# Side-chain changes in a minibinder against a Micrococcales helix-turn-helix protein

The starting design is a helical minibinder of 92 residues that rests its first two helices against a helix-turn-helix domain-containing protein from Micrococcales.

Target sequence: MTDSTITVTAKRWTHGWELHIGSEDVTQVGSLAHADQQIRDYLDTMDPDVDHSQWTINLVPDQGYEEISQARQARREAEAAEALAAQKIRHVVHTMRHSRGYSITDTAALLGISRARVSQLEKGTDDLVA

Starting design: MDEEKIRIAVRFYNKLFKSFRDYDMSNPKERRYVSYFMRKLLRRSVKSLPKELGFELIKELKKLAAKVGEDGYKELAEVLLEEIEEAEKELQ

This is the structural model for those sequences.
Amino acid sequence: MTDSTITVTAKRWTHGWELHIGSEDVTQVGSLAHADQQIRDYLDTMDPDVDHSQWTINLVPDQGYEEISQARQARREAEAAEALAAQKIRHVVHTMRHSRGYSITDTAALLGISRARVSQLEKGTDDLVA
Amino acid sequence: MDEEKIRIAVRFYNKLFKSFRDYDMSNPKERRYVSYFMRKLLRRSVKSLPKELGFELIKELKKLAAKVGEDGYKELAEVLLEEIEEAEKELQ
């Protein structure tokens, strides 16, 4: 069955990049900036009755892919954790300030952060709690 | 549309022919690589079209190969034309 994602492996060589689907080199580009369009033109040329406009082309290098993939995943996980922590601290600040009526000074003391930091966090979450 | 299919194919091959200019046709290994690459692509792309459109694509590719030669890449143009003509024979 047709799927909407195709993986293209880019292999560096003296004059540019070979573009491979599986083990087969299917086209070439001088710069990877042109790879997406050249691969789409390849697909449309070799299989013209299929609409490839919505296909995702996943361009990967032939060397270091596992390390790059792992680094990208680690960064995504770190970004998600940072976003969650930011959400949680904003919620706590709002709870202390709005629901419990603690002063900015007391909230800062309980959280171990500056009064200015409490004010910044409250400003960023006031609309969300309302 | 049929005209759009030919236009896309010509655009694809034009860019591919330009990338082949970096190859050394006096090197048998590089010449053989270009020949096999073209043979594989032509068989699939021409076969994917109705016969009349396949001949139309062949006609346009011959023009592209001639332009490669006019631009100073005569040995490459000869290799490309040879493969295009072989694909034409197979289509007939």

Binder helix 1 lies along the target helix running through Gln38 to Met46. Binder helix 2 crosses from the target's Glu24–Gln28 segment to Met46, and the loop between the two binder helices reaches target Trp13. All structures and binding effects described here are computed, and only experiments could confirm them.

Mutated residues always belong to the binder, and their contact partners to the target. Each variant is built on and compared with the current lead, initially the starting design.

## 1. Tyr23→Leu + Leu41→Glu + Ser48→Ala

Loop residue Tyr23 touches target Trp13 and hydrogen-bonds to Gln28. In helix 2, Leu41 rests against Tyr42 and Met46, while Ser48 hydrogen-bonds to the Met46 backbone and touches Pro48. The variant is a far poorer predicted binder, with no reliable placement on the target. Losing hydrogen bonds at both ends of the interface may contribute, since neither leucine nor alanine has a polar side chain.

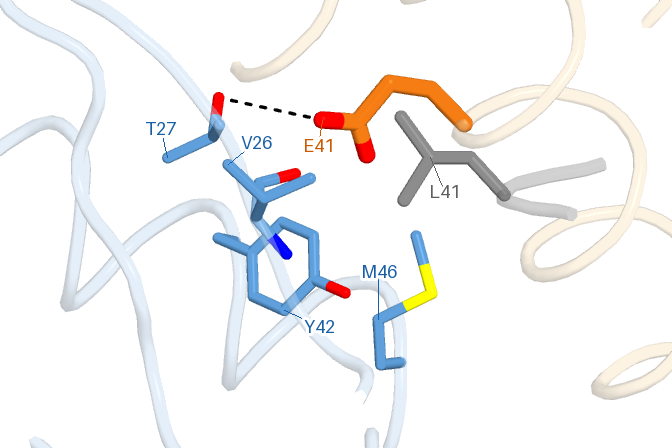
Leu41→Glu near target Thr27, Tyr42 and Met46, with the old side chain gray, the new one orange and target residues blue. Only one of the repeated predictions is pictured each time, with dashes for its possible hydrogen bonds; the text follows the consensus of the predictions, so the two can differ.

## 2. Lys5→Tyr + Ala9→Ser + Ser19→Asp + Ser45→Trp

In helix 1, Lys5 lies against target Pro48 and forms a salt bridge with Asp49, Ala9 meets Thr45, and Ser19 grazes Gln28. Ser45 in helix 2 touches Met46. These mutations are expected to reduce affinity sharply, and the binding mode becomes uncertain. Tyrosine cannot keep the salt bridge, and tryptophan may be too bulky beside Met46.

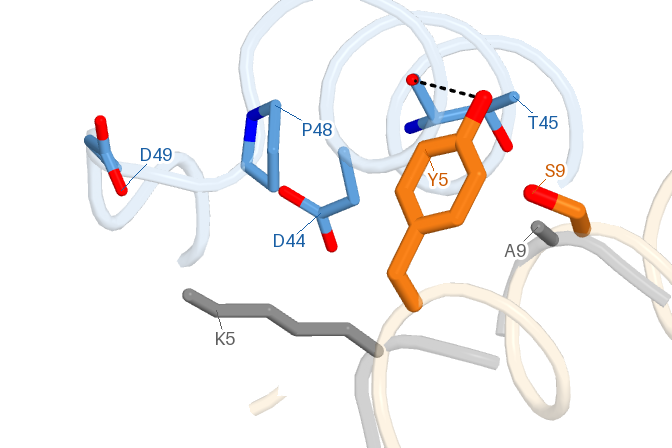
Lys5→Tyr + Ala9→Ser beside target Thr45, Pro48 and Asp49.

## 3. Leu16→Gln + Ser19→Glu + Tyr33→Phe + Leu41→Glu

Leu16 and Ser19 of helix 1 only brush target Gln28, with Leu16 also near Thr27 and Gln38. In helix 2, Tyr33 hydrogen-bonds to Asp25 and Gln28, and Leu41 contacts Tyr42 and Met46. The result is a better predicted binder and becomes the current lead.

Gln16 and Glu19 both hydrogen-bond to Gln28, Glu19 also reaches the Gly30 backbone, and Glu41 bonds to Thr27. Phe33 settles against Trp13 and Gln28. Pairing these polar target groups plausibly outweighs losses elsewhere, including the salt bridge from binder Arg11 to Asp41, though no single mutation can be credited. Glu41 also appeared in variant 1, so its value depends on its company.

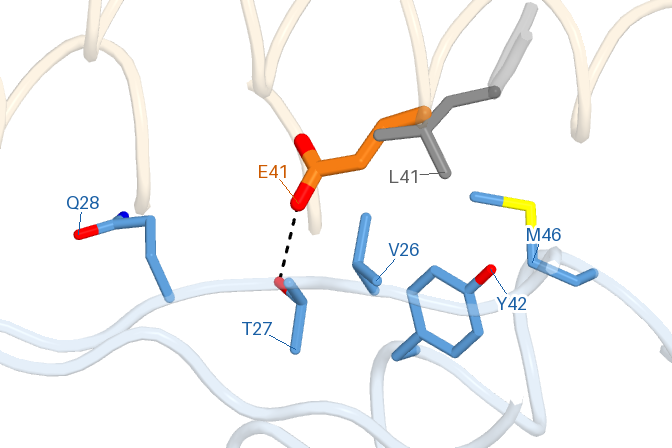
Leu41→Glu among target Thr27, Gln28, Tyr42 and Met46.

## 4. Ala9→Glu + Lys15→Arg + Lys40→Ala

Ala9 now scarcely reaches target Thr45, Lys15 in helix 1 forms a salt bridge with Asp41, and Lys40 in helix 2 leans on Val26. Predicted affinity falls steeply, leaving no dependable pose. Arginine preserves the charge, but the other changes make the binder more negative, which may be unfavorable against this acidic surface.

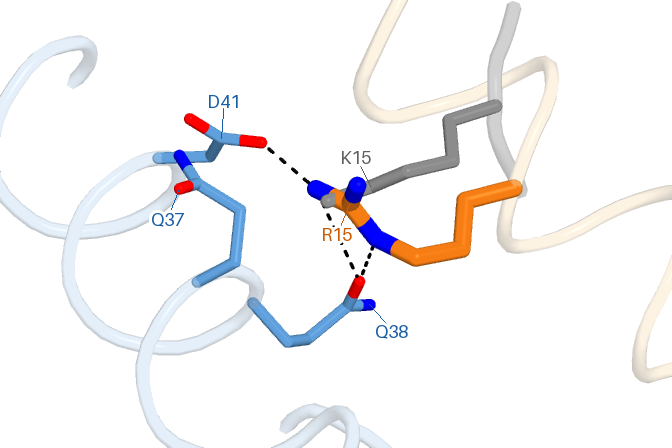
Lys15→Arg beside target Gln37, Gln38 and Asp41.

## 5. Glu30→Ser + Tyr36→Glu + Arg44→Lys

All three sites lie in helix 2. Glu30 skims target Trp13 and His15, and Tyr36 skims Val26. Arg44 forms salt bridges with Asp25 and Asp47 and contacts Met46, hydrogen-bonding to its backbone. This is a much poorer predicted binder, whose position is unresolved. Lysine keeps the charge but may be unable to engage several partners at once, as arginine's branched tip does.

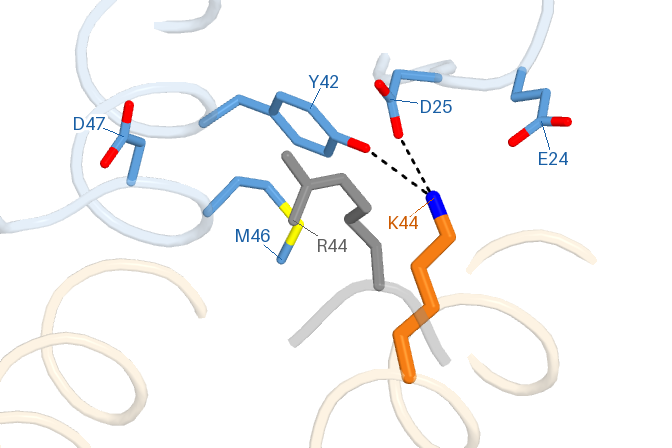
Arg44→Lys near target Asp25, Met46 and Asp47.

## 6. Asp22→Lys + Glu41→Lys + Arg44→Lys

Asp22, at the end of helix 1, makes marginal contact with target His15. Glu41 hydrogen-bonds to Thr27, and Arg44 links Asp25, Met46 and Asp47. A large reduction in affinity is expected, and no clear binding mode emerges. Added positive charge is therefore not enough in itself, perhaps because it displaces specific hydrogen bonds.

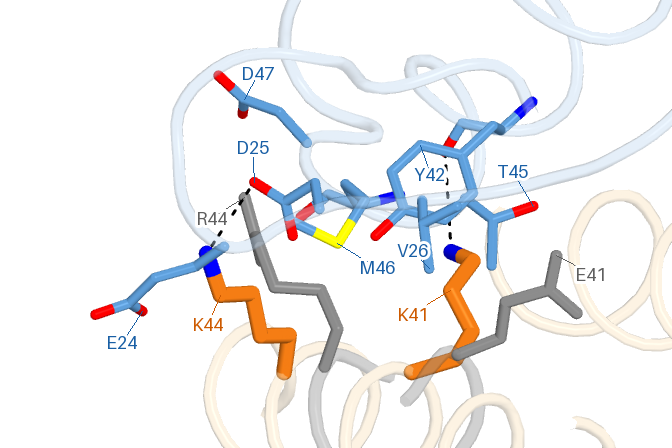
Glu41→Lys + Arg44→Lys near target Asp25, Val26, Met46 and Asp47.

## 7. Ala9→Gly + Phe20→Ile + Ser45→Asp

Phe20 in helix 1 rests on target Gln28. Ala9 lightly touches Thr45, and Ser45 lightly touches Thr45 and Met46. The variant proves a far poorer predicted binder and cannot be placed reliably. These modest contacts hardly explain the drop, although glycine may weaken helix 1 and aspartate may suit Met46 badly.

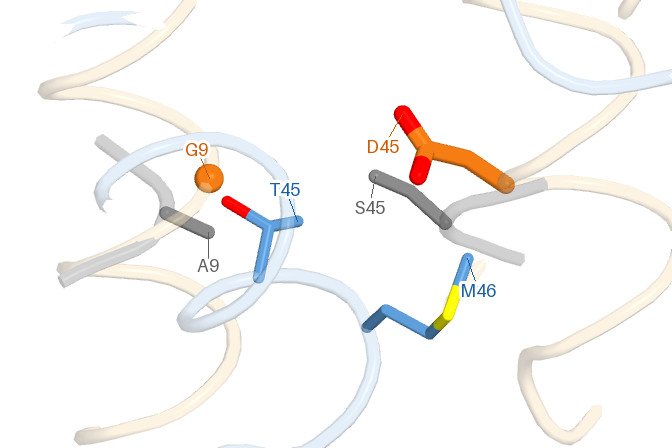
Ala9→Gly + Ser45→Asp next to target Thr45 and Met46.

## 8. Lys5→Glu + Phe12→Met + Lys40→Glu

Lys5 pairs with target Asp49 and Lys40 touches Val26, while Phe12 in helix 1 nestles against Asp41, Tyr42 and Thr45. Together the mutations are expected to reduce affinity greatly, and the pose is uncertain. Both charge reversals put carboxylates near acidic target loops, and flexible methionine may replace the flat ring poorly.

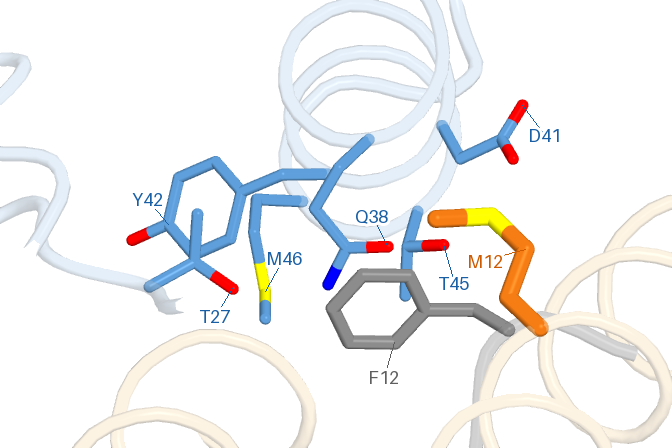
Phe12→Met near target Asp41, Tyr42 and Thr45, with the variant overlaid on the earlier design's pose.

## 9. Phe37→Ile + Leu64→Glu + Glu90→Leu

Phe37 in helix 2 covers target Glu18, Val26, Thr27 and Gln28. Leu64 in helix 3 and Glu90 in helix 4 have no persistent target contact. This combination is expected to enhance affinity and is carried forward as the current lead.

Ile37 keeps Val26 and Gln28, binder Tyr36 now rests on Val26, and positions 64 and 90 stay off the interface. The smaller side chain may let helix 2 sit more snugly on the strand, but the distant mutations could also act through the fold.

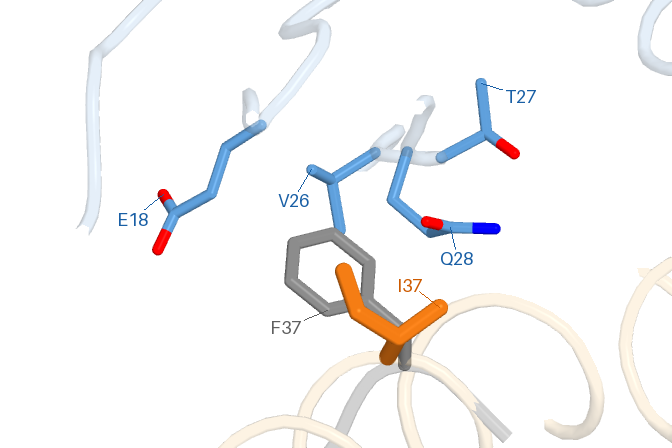
Phe37→Ile against target Glu18, Val26, Thr27 and Gln28.

## 10. Ile8→Gln + Phe12→Trp + Gln16→Asn

Along helix 1, Ile8 touches target Asp44, Phe12 sits against Asp41, Tyr42 and Thr45, and Gln16 hydrogen-bonds to Gln28. A far poorer predicted binder results, without a trustworthy pose. Tryptophan may overfill the site, and the shorter asparagine may not reach Gln28.

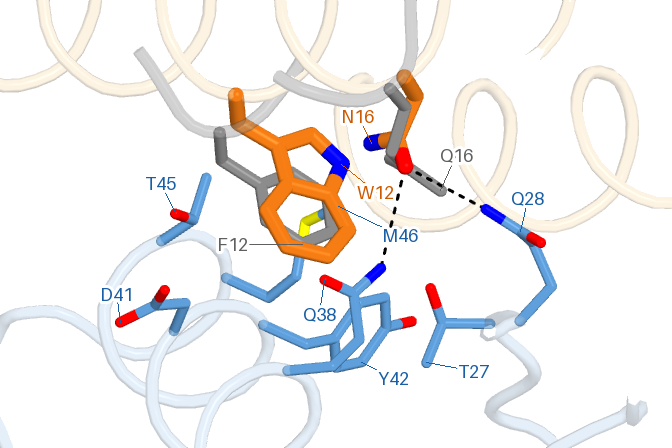
Phe12→Trp + Gln16→Asn near target Gln28, Asp41, Tyr42 and Thr45.

## 11. Tyr23→Leu + Lys29→Glu + Lys40→Ser

Tyr23 lies against target Trp13, which Lys29 in helix 2 only grazes. Lys40 touches Val26 and, in this lead, forms a salt bridge with Glu24. The variant is a better predicted binder and takes over as the current lead.

Leu23 contacts Trp13 and His15, while Glu29 lies against Trp13 and hydrogen-bonds to Thr14. Ser40 trades the salt bridge for hydrogen bonds to the Glu24 and Val26 backbone. Binder Ile37 also gains Thr27, and Glu41 gains Met46, suggesting a closer fit of helix 2. Like Glu41, Leu23 was part of variant 1 and fares differently in this setting.

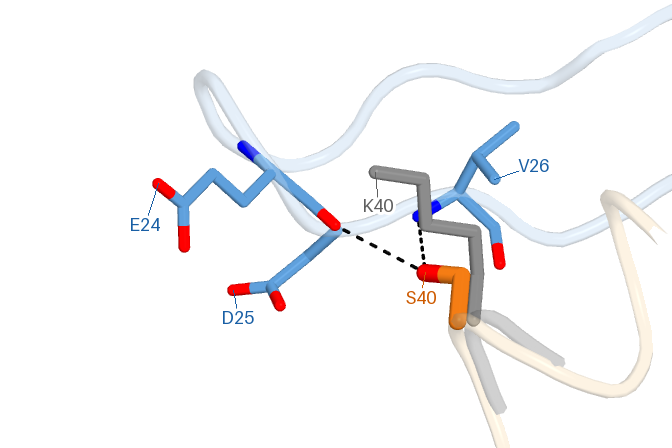
Lys40→Ser beside target Glu24, Asp25 and Val26.

## 12. Lys5→Phe + Phe12→Glu + Ser48→Leu + Leu49→Ser

Lys5 pairs with target Asp49, and Phe12 contacts Asp41, Tyr42 and Thr45. Ser48 bonds to the Met46 backbone, and Leu49, in the following loop, touches Pro48. Affinity is expected to drop heavily, and no credible placement remains. A carboxylate beside Asp41 is probably repulsive, and the other mutations would loosen the grip around Pro48.

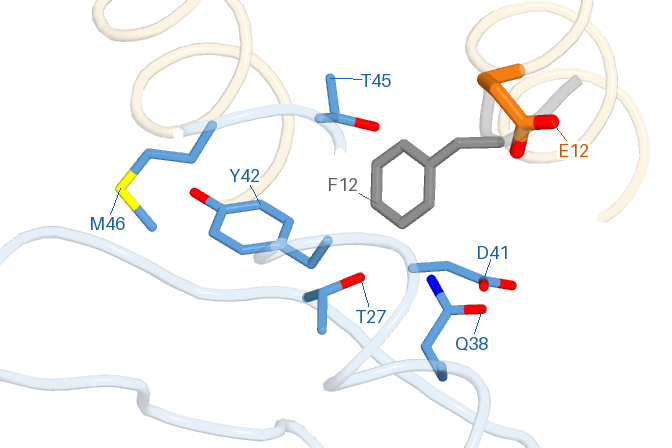
Phe12→Glu facing target Asp41, Tyr42 and Thr45.

## 13. Lys15→Phe + Glu30→Arg + Arg44→Asp

Lys15 engages target Gln38 and Asp41. Glu30 now touches Trp13 and hydrogen-bonds to His15, and Arg44 pairs with Asp25 while lying against Met46. The outcome is a much poorer predicted binder of uncertain orientation. Neither salt bridge can survive, and Asp44 of the binder would likely repel target Asp25.

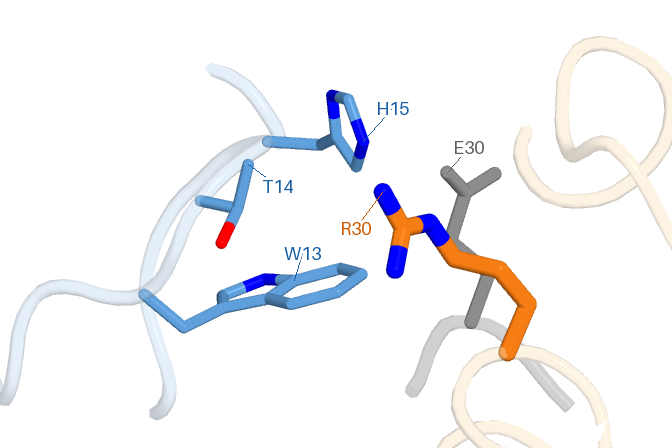
Glu30→Arg near target Trp13, Thr14 and His15, with the variant overlaid on the earlier design's pose.

## 14. Gln16→Ile + Phe33→Met + Tyr36→Met + Ser45→Leu

Gln16 hydrogen-bonds to target Gln28, Phe33 spans Trp13 and Gln28, Tyr36 rests on Val26, and Ser45 brushes Thr45 and Met46. These mutations are expected to reduce affinity severely, with no well-defined complex. Isoleucine cannot keep the hydrogen bond, and the methionines may cover the strands less well than rings do.

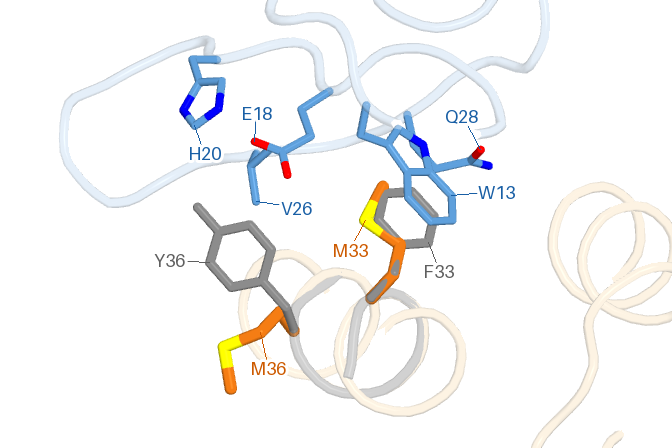
Phe33→Met + Tyr36→Met near target Trp13, Val26 and Gln28, with the variant overlaid on the earlier design's pose.

## 15. Phe12→Leu + Gln16→Glu + Phe20→Leu + Arg44→Gln

Phe12 sits against the target helix, Gln16 and Phe20 meet Gln28, and Arg44 contacts Asp25 and Met46. The variant is a poorer predicted binder. Leu12 keeps the same partners, and Glu16 hydrogen-bonds to Thr27, Gln28 and Gln38, but Leu20 loses steady contact. Gln44 reaches the Glu24 backbone yet cannot form the Asp25 salt bridge, and binder Ser40 loses its bonds to the target backbone. These losses seem to outweigh the new bonds.

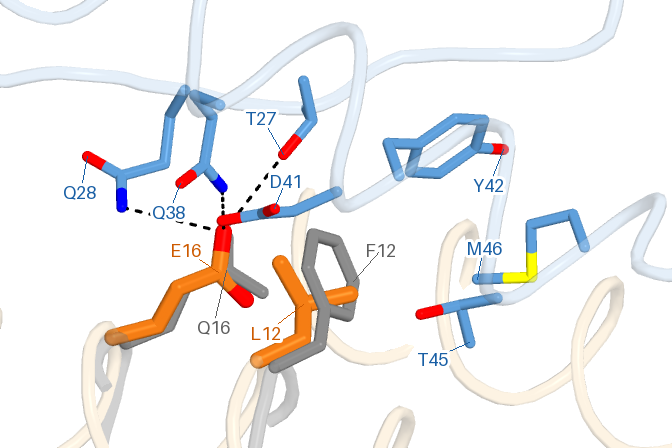
Phe12→Leu + Gln16→Glu among target Thr27, Gln28, Gln38, Asp41 and Tyr42.

## 16. Phe33→Met + Arg44→Tyr + Ser48→His

Phe33 touches target Trp13 and Gln28, Arg44 pairs with Asp25, and Ser48 bonds to the Met46 backbone. The changes are expected to reduce affinity. Met33 keeps Trp13 but exchanges Gln28 for Glu18, Tyr44 touches Asp25 and Met46 without a salt bridge, and His48 only skims Met46. Losing the polar anchors is a likely cause, despite a new bond from binder Gln16 to Thr27.

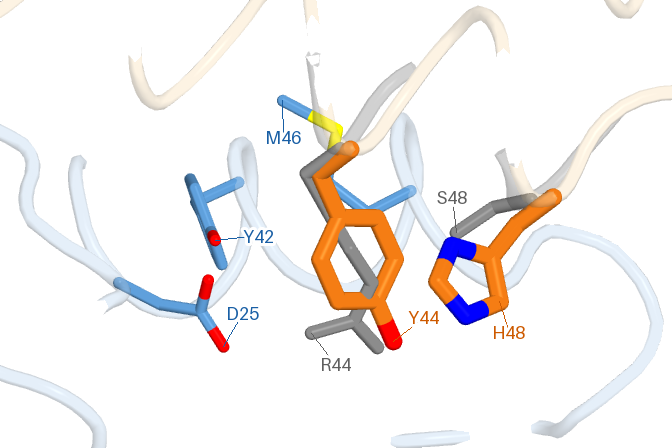
Arg44→Tyr + Ser48→His beside target Asp25, Tyr42 and Met46.

## The resulting design and the target's preferences

The best design is variant 11, which also carries the mutations of variants 3 and 9. It is a far better predicted binder than the start, with a confidently modelled interface.

Final design: MDEEKIRIAVRFYNKQFKEFRDLDMSNPEERRFVSYIMRSELRRSVKSLPKELGFELIKELKKEAAKVGEDGYKELAEVLLEEIEEAEKLLQ

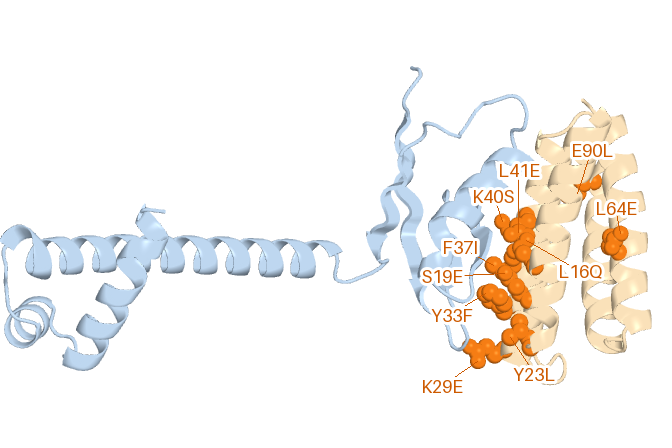
The final complex, with the target pale blue, the binder pale orange and side chains that differ from the start shown as orange spheres.

Because mutations always came in groups, individual preferences are inferences. Along the target helix and the loop after it, the predictions favor binder Phe12 against Tyr42, Lys15 opposite Asp41, Lys5 opposite Asp49 and Ser48 at the Met46 backbone. Binder Arg44 links target Asp25 to Met46, with Arg43 also pairing with Asp25.

Around the target's Glu24–Gln28 segment, they favor hydrogen-bonding side chains: binder Gln16 and Glu19 for Gln28, Glu41 for Thr27, and a small Ser40 for the backbone. Binder Phe20, Phe33, Tyr36 and Ile37 supply the packing there. The target's Trp13–His15 loop suits binder Leu23 flanked by Glu29 and Glu30.

The predictions disfavor removing or reversing the positive charges at binder positions 5, 15 and 44, and placing bulk or negative charge at 45. Every variant that replaces Phe12, Arg44 or Ser48 is a poorer predicted binder, even with a conservative substitute. Overall, they favor well-placed hydrogen bonds and close packing over simply adding positive charge or hydrophobic bulk.